# Tuning a minibinder against a Pseudonocardiaceae sensor kinase

The starting design is a 73-residue minibinder that rests its second helix and several loops against helices of its target, a putative two-component system sensor kinase from Pseudonocardiaceae.

Target sequence: MTGIARWLSAWDEWLPRLLRAPARGAAEHRRGLEQALHDDVAIGMAALTLKLDLIATSTVDPATGAEIDATRVALCRIIDDLRKVGTSIYPPVLVSAGLKPALGSVAESLDLRLRLDLPARDLGEDAKSRTGLLVADHLHTLCPGTFVTVRVRGRRFVRVRITAERPGEPGRHTHRAVLRCE

Starting design: LPGFSREQQRKIRQVLDLLAERGVFGFFLSAEELVDILKMVKEGRSVEEIAEETLRRFDRRMRRSGLARFYRR

This is the structural model for those sequences.
């Protein structure tokens, strides 16, 4: 049980440290889903919430008014839960605000300590979208409290390095990706 | 959008676009902030007034959450 078992236990440490970014079409689809959650569902549910408020103002029965208010509170909670689902599909504001705000928001929601080392020049739209998704998807695999450094370089051939360290644990884990972007 | 005229719907979009220009986009807004935008549109407030009030509330919430360090223009 000594040598063979130790080798089998070690292979998880040697498994692929290469990440694969979503293809452009898959990234665009995920962006469209997140946008539909916001533009069609979250805003529509907010409009229903406001309608419940208006109905409550014309209700004279205190018991009925209380039920309407409880329903309104529940609906707001559902809207907020829907926001969390959207962040798992596509990092919020990635396209419009860029990598730094988008990845910062994801890291805070995951209780991660994030350090970003991004290029001085902005990435193109394809590179920004696919890099953002790649990094965000990997951040979702990490334990809360993990210290994470993300380094991004290049333009057409974007190189991404993600280094993670858990406090109090030995070892540093590094994952890499290279994306060809048009 | 139930309960909103075409003009009110255009106004909602103009508010969201203005917020986006200031770096505050859809899923950064809470359910309460979304509902409050819709209330202010119903009240007839201007796009600029709604956007400025929403920015004030958003900034207050972001200071409490610590996300402000990532959210700089």
């Amino acid at each position: 049980m000594t040598g063979i078992a130790r080798w089998l236990s070690a292979w998880d440490e040697w498994l692929p440290r290469l990440l694969r970014a979503p293809a452009r079409g898959a990234a665009e689809h995920r962006r469209g889903l997140e946008q539909a959650l916001h533009d069609d569902v979250a805003i529509g549910m907010a409009a229903l919430t406001l309608k419940l408020d208006l109905i409550a103002t014309s209700t004279v029965d205190p018991a009925t008014g209380a039920e309407i208010d409880a329903t309104r509170v529940a609906l707001c909670r559902i809207i907020d839960d829907l926001r969390k689902v959207g962040t798992s599909i596509y990092p919020p504001v990635l396209v419009s605000a860029g990598l730094k705000p988008a990845l910062g928001s994801v890291a805070e929601s995951l209780d991660l300590r994030l350090r970003l080392d991004l290029p001085a020049r902005d990435l193109g739209e394809d590179a920004k979208s696919r890099t953002g998704l790649l990094v965000a998807d990997h951040l979702h695999t990490l334990c809360p409290g993990t210290f994470v450094t993300v380094r991004v370089r290049g333009r057409r051939f974007v190189r991404v390095r993600i280094t993670a360290e858990r406090p109090g644990e030995p070892g540093r884990h590094t994952h890499r990706a290279v994306l060809r972007c048009e | 959008l139930p309960g909103f005229s075409r003009e009110q719907q255009r106004k909602i979009r103009q508010v969201l676009d203005l917020l986006a220009e200031r770096g505050v986009f859809g899923f950064f807004l809470s359910a309460e902030e979304l509902v409050d935008i819709l209330k202010m549109v119903k009240e007839g407030r201007s796009v600029e007034e709604i956007a400025e009030e929403t920015l004030r509330r958003f900034d207050r919430r972001m200071r409490r959450s610590g996300l402000a360090r990532f959210y700089r223009r």

On binder helix 2, A31 sits against target C76 and I79, while V35, L38 and K39 cover target A46, A47, T49 and L50. In the loops, binder L1 meets target I43 and A47, binder F27 lies among target E34, H38, R83 and P92, and binder F70 reaches target G104.

All structures and binding effects here come from computation, and none has been measured. Each variant is made from the best design so far, called the template, and compared with it. Residues belong to the binder unless labelled as the target's.

## 1. L16R

Problem: What does L16R in helix 1 do?

Solution: L16R is predicted to boost binding. Leucine only grazes target I43, whereas the longer, positive arginine forms a salt bridge with target D39, a likely source of the gain. Elsewhere, P2 and F4 gain packing while F25 and F28 lose some. This variant becomes the template.

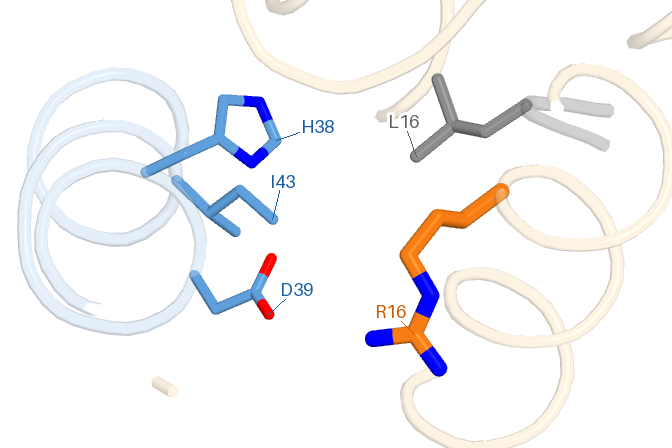
L16R is shown with the old side chain gray, the new one orange, and target H38, D39 and I43 blue. The close-ups each come from a single predicted structure, whose polar contacts are dashed; the description keeps to bonds found in a majority of the models.

## 2. F28Y and L38V

Problem: How do F28Y in a loop and L38V in helix 2 fare?

Solution: The pair is predicted to bind far worse. In the template, F28 lies against target P92 and V93, and L38 against target A46 and A47. The variant cannot be placed reliably, but an added hydroxyl or a shorter side chain may fit these nonpolar patches poorly.

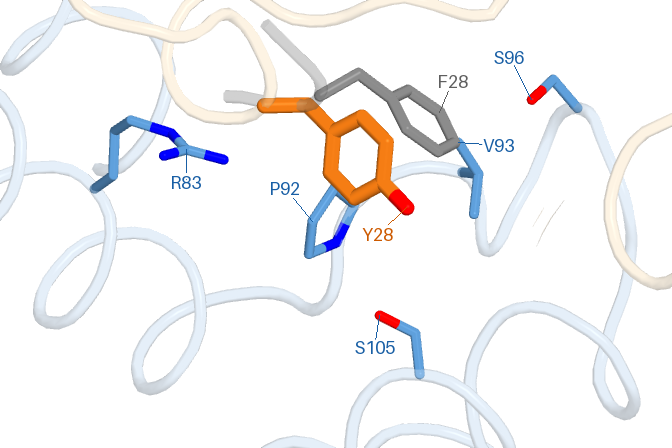
F28Y is shown with target R83, P92 and V93.

## 3. F4I and F70Y

Problem: What follows from F4I and F70Y, near opposite ends of the binder?

Solution: This variant is far inferior by the score. The original rings touch target A47 and G104, respectively. Such small residues may favor a broad, nonpolar partner, though there is no dependable model of the new complex to check.

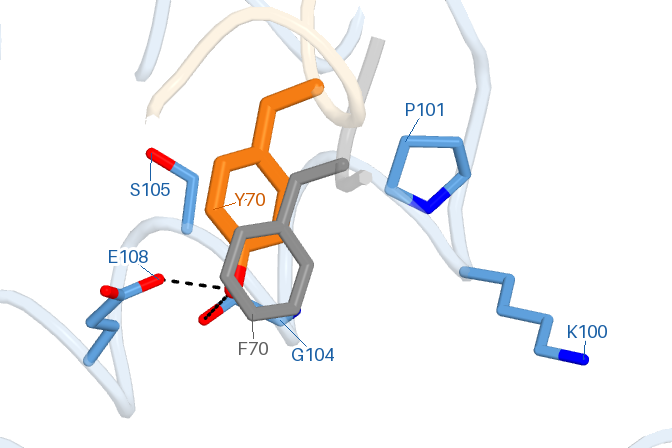
F70Y appears beside target P101, G104 and E108.

## 4. F4Y and F27I

Problem: Do the loop substitutions F4Y and F27I help or hurt?

Solution: Together they are predicted to diminish binding sharply. In the template, F4 meets target A47, and F27 nestles among target E34, L37, H38, A42, L82, R83 and G86. The new contacts are uncertain, and neither substitution can be blamed alone.

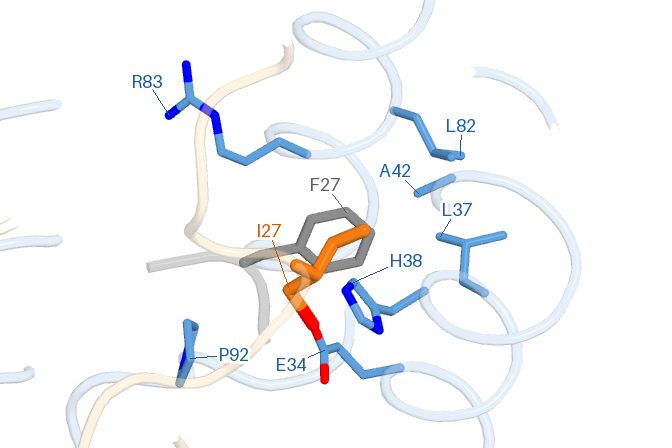
F27I is drawn among target E34, L37, H38 and R83.

## 5. R16V and F70Q

Problem: What happens with R16V in helix 1 and F70Q in the tail?

Solution: The variant is predicted to bind much worse, and its position on the target is unresolved. Valine cannot keep the salt bridge to target D39, and glutamine removes the ring beside target G104. Either loss could matter.

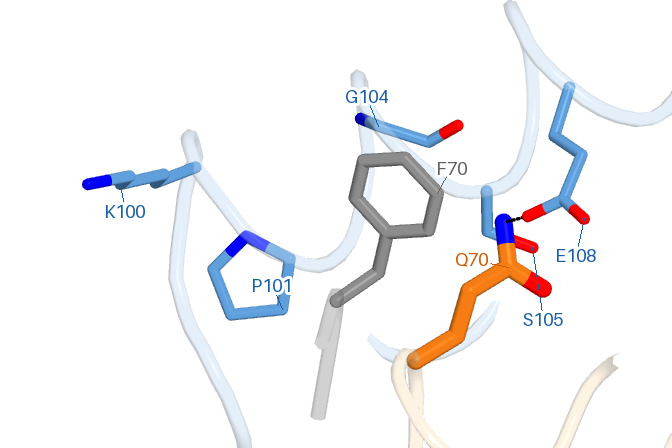
F70Q is shown near target G104, S105 and E108.

## 6. L34E

Problem: How does L34E in helix 2 compare with the template?

Solution: L34E is far inferior by the score. Leucine lightly brushes target H38, A42, I43 and A46. No reliable arrangement emerges for the variant, plausibly because a charge is costly to shield from water on this mostly nonpolar surface.

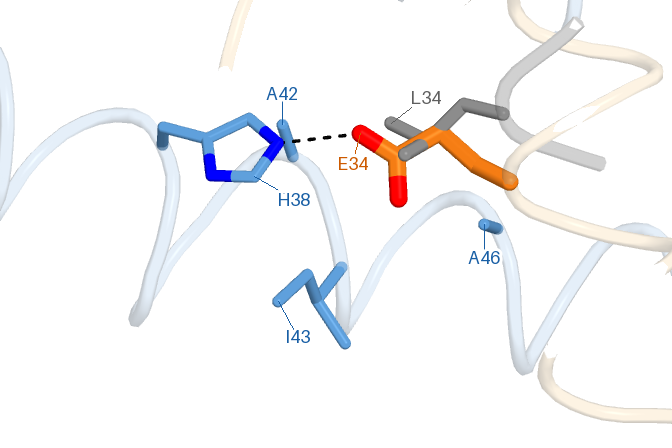
L34E appears with target H38, A42, I43 and A46.

## 7. L1Q and F27E

Problem: What is the effect of L1Q and F27E, both in loops?

Solution: They are predicted to diminish binding greatly, leaving no trustworthy placement. Polar glutamine may suit target I43 and A47 less well than leucine does. Glutamate also replaces a ring that lies against target E34, where like charges might repel.

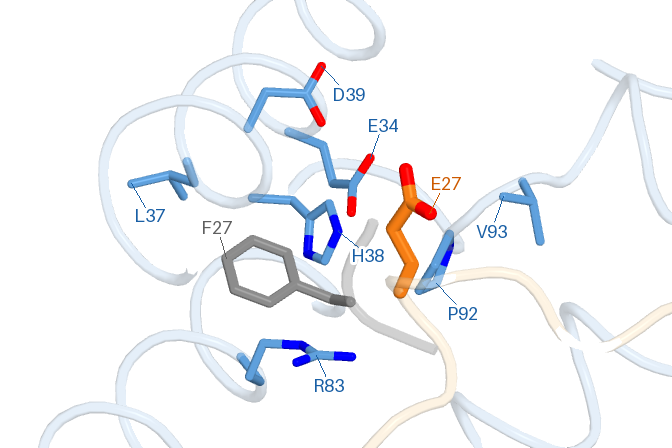
F27E is drawn with target E34, H38, D39 and R83.

## 8. F25M and G26K

Problem: How do the adjacent loop substitutions F25M and G26K turn out?

Solution: This pair is predicted to bind worse. F25 rests on target V95 and S96, but methionine only skims target P92. Lysine trades glycine's backbone hydrogen bond to target H38 for packing on target Q35 and H38 and a salt bridge to target D39. P2 also loses its packing, so the losses apparently outweigh the new bridge.

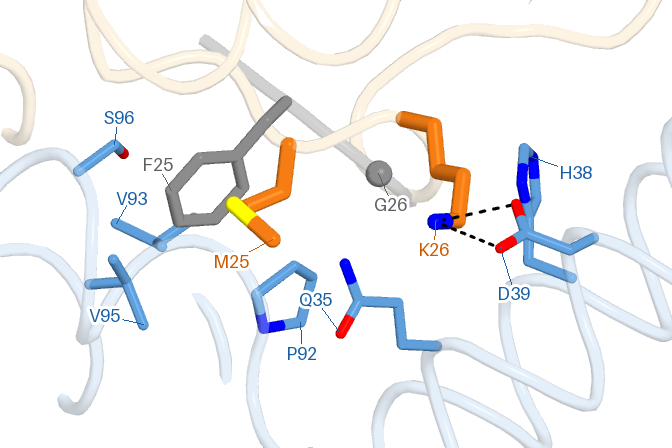
F25M and G26K are shown with target H38, D39, P92, V95 and S96.

## 9. F27G and S30F

Problem: What comes of F27G and S30F in the loop before helix 2?

Solution: The variant is far superior by the score. Glycine keeps only faint contact where F27 packs widely, while F30 lies against target R83, which serine hardly reaches. G26, F28 and L29 lose backbone hydrogen bonds to the target. An aromatic ring can pair well with arginine, and glycine may relax the loop, but their contributions cannot be separated. Both join R16 in the template.

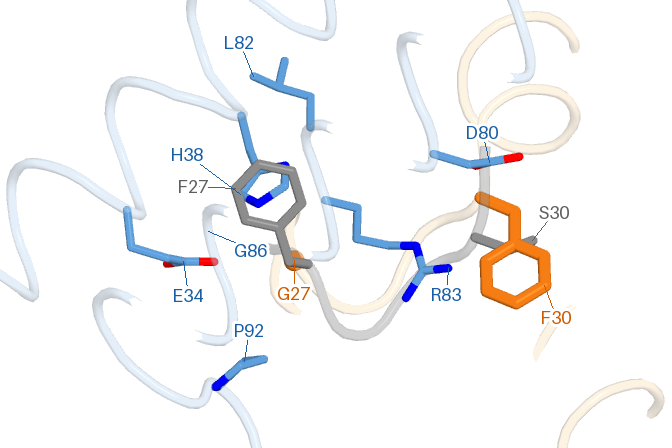
F27G and S30F appear with target E34, H38, D80 and R83.

## 10. P2L and L34R

Problem: What do P2L near the N-terminus and L34R in helix 2 do?

Solution: They are predicted to diminish binding severely. In the template, P2 grazes target A47 and L34 sits on target A42. The variant has no convincing bound arrangement. As with L34E, charge at position 34 may be responsible, although P2L could contribute.

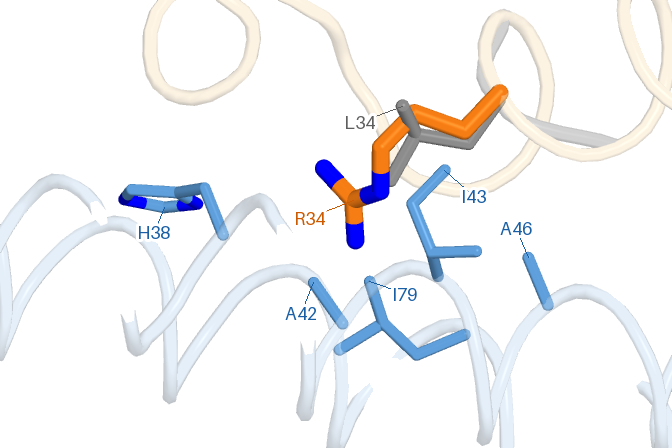
L34R, laid onto the earlier design's pose, is shown with target A42, I43 and A46.

## 11. L67R and F70W

Problem: How does the design respond to L67R and F70W in its tail?

Solution: It is predicted to bind better. Where leucine scarcely meets target E108, R67 forms a salt bridge, while R69 loses its own bridge to that residue. F70 contacts target P101, G104, S105 and E108. The larger tryptophan keeps the last two, reaches target V93 and makes a backbone hydrogen bond to target S96. Either substitution may supply the gain, and both enter the template.

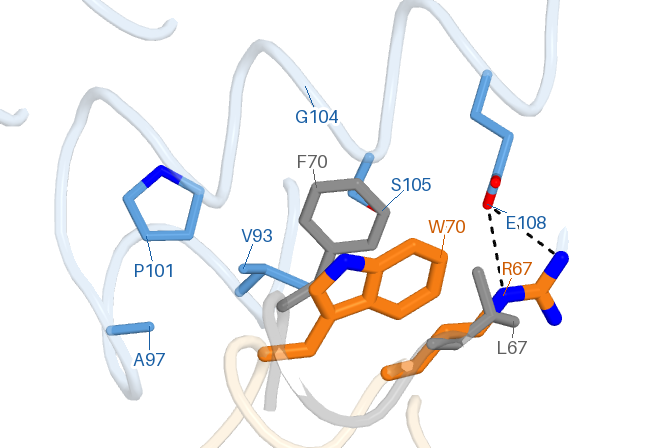
L67R and F70W are drawn with target V93, S105 and E108.

## 12. Q9E and F58L

Problem: What results from Q9E in helix 1 and F58L in helix 3?

Solution: By the score, this variant is far inferior. Neither position steadily touches the target, before or after. Yet E32 loses its salt bridge to target R72, V35 its packing on target L50, and W70 its hydrogen bond to target S96. Direct contacts do not explain this; the binder's own fold may shift.

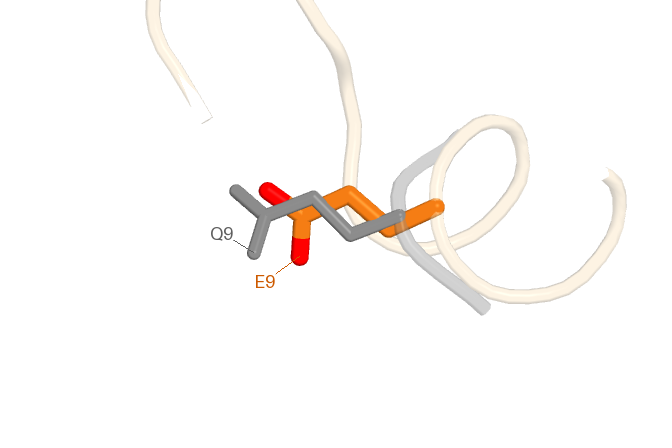
Q9E is shown with no target residue close enough to draw.

## 13. P2W and F30Q

Problem: Do the loop substitutions P2W and F30Q help or hurt?

Solution: The variant is predicted to bind far worse. Proline fits against target A47 and L48, whereas tryptophan meets target K51 instead. Glutamine retains little of F30's contact with target R83. Both packing losses are plausible causes, and the tail's contacts also rearrange.

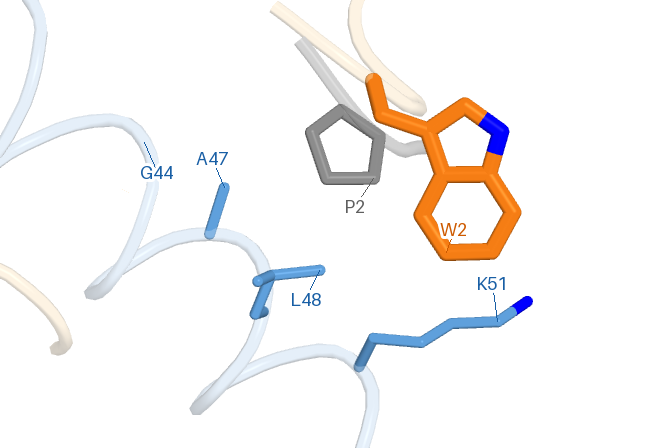
P2W appears beside target A47, L48 and K51.

## 14. F25P

Problem: What does the loop substitution F25P do?

Solution: F25P is predicted to diminish binding greatly. It removes the ring from target V95 and S96, and the variant cannot be positioned with confidence. Lost packing or proline's restricted backbone could be the reason.

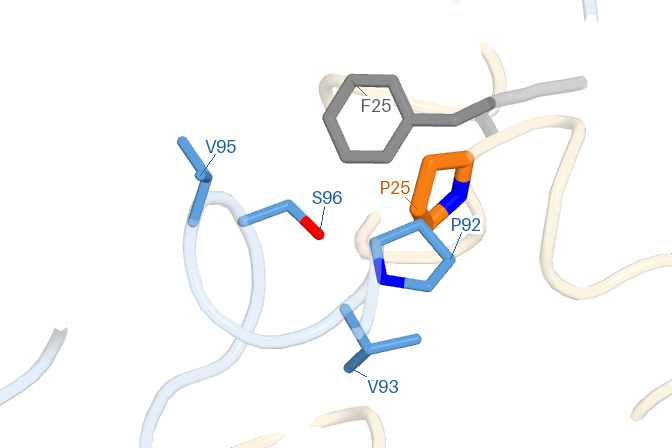
F25P is shown with target P92, V93, V95 and S96.

## 15. F25P and G27F

Problem: How does F25P fare alongside G27F in the same loop?

Solution: The combination is far inferior by the score. Unlike glycine, F27 packs broadly, against target E34, L37, H38, R83 and G86. Proline keeps target S96 but loses target V95, and F28, L34 and W70 also give up contacts. Restoring the ring at position 27 does not rescue F25P.

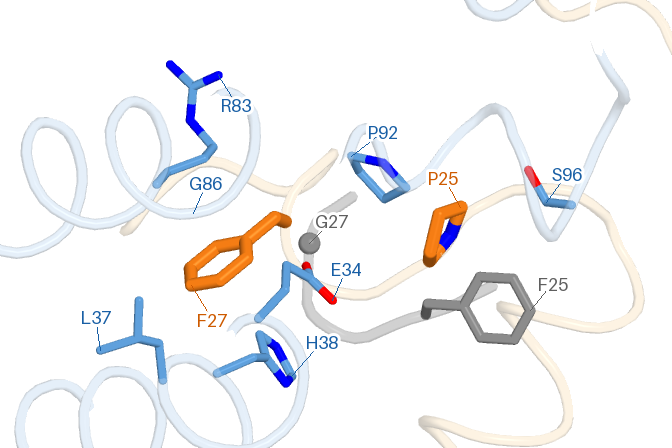
F25P and G27F are drawn with target E34, H38, R83 and S96.

## 16. F28E and F30S

Problem: What follows from F28E and F30S, just before helix 2?

Solution: The pair is predicted to bind worse. F28 covers target P92, V93 and S96, while glutamate keeps the first and hydrogen-bonds to the last. Serine only brushes target R83, and W70 loses its hold on target V93 and S96. The new hydrogen bond seems insufficient to replace the aromatic packing.

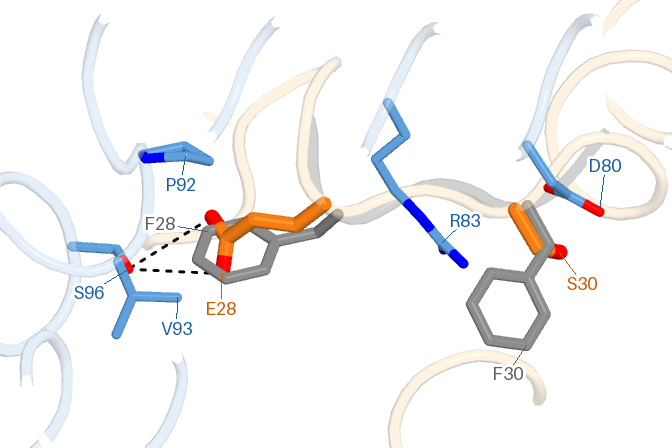
F28E and F30S appear with target R83, P92, V93 and S96.

## What this target wants

The best design is variant 11, carrying L16R, F27G, S30F, L67R and F70W. It is predicted to bind far better than the start, with a confidently modelled interface.

Final design: LPGFSREQQRKIRQVRDLLAERGVFGGFLFAEELVDILKMVKEGRSVEEIAEETLRRFDRRMRRSGRARWYRR

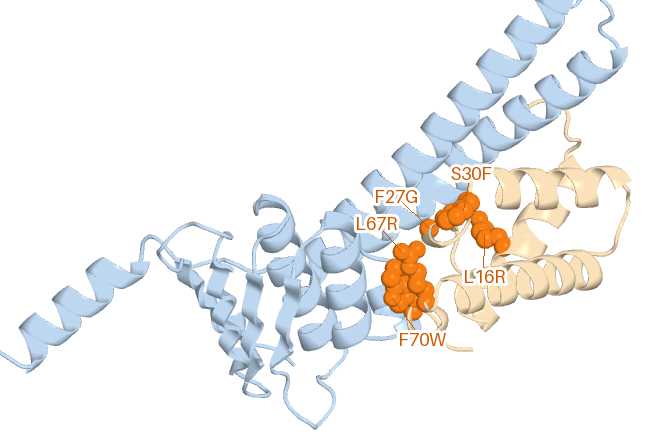
The final complex shows the target in pale blue and the binder in pale orange, with side chains that differ from the start as orange spheres.

The predictions favor a nonpolar center, with L1, P2, F4, I12, L34, V35 and L38 covering the target helix from A42 to L50. They also favor aromatic loop residues: F25, F28 and W70 around target P92 to S96, and F30 against target R83, accompanied by glycine at position 27. Complementary charges complete the interface, pairing R16 with target D39, E32 with target R72, and R67 with target E108. Among the gains, only that of R16 is isolated.

The predictions argue against charge at position 34 and proline at position 25. Less directly, paired substitutions caution against making the contacting aromatics polar, or assuming that positions away from the interface are free to change.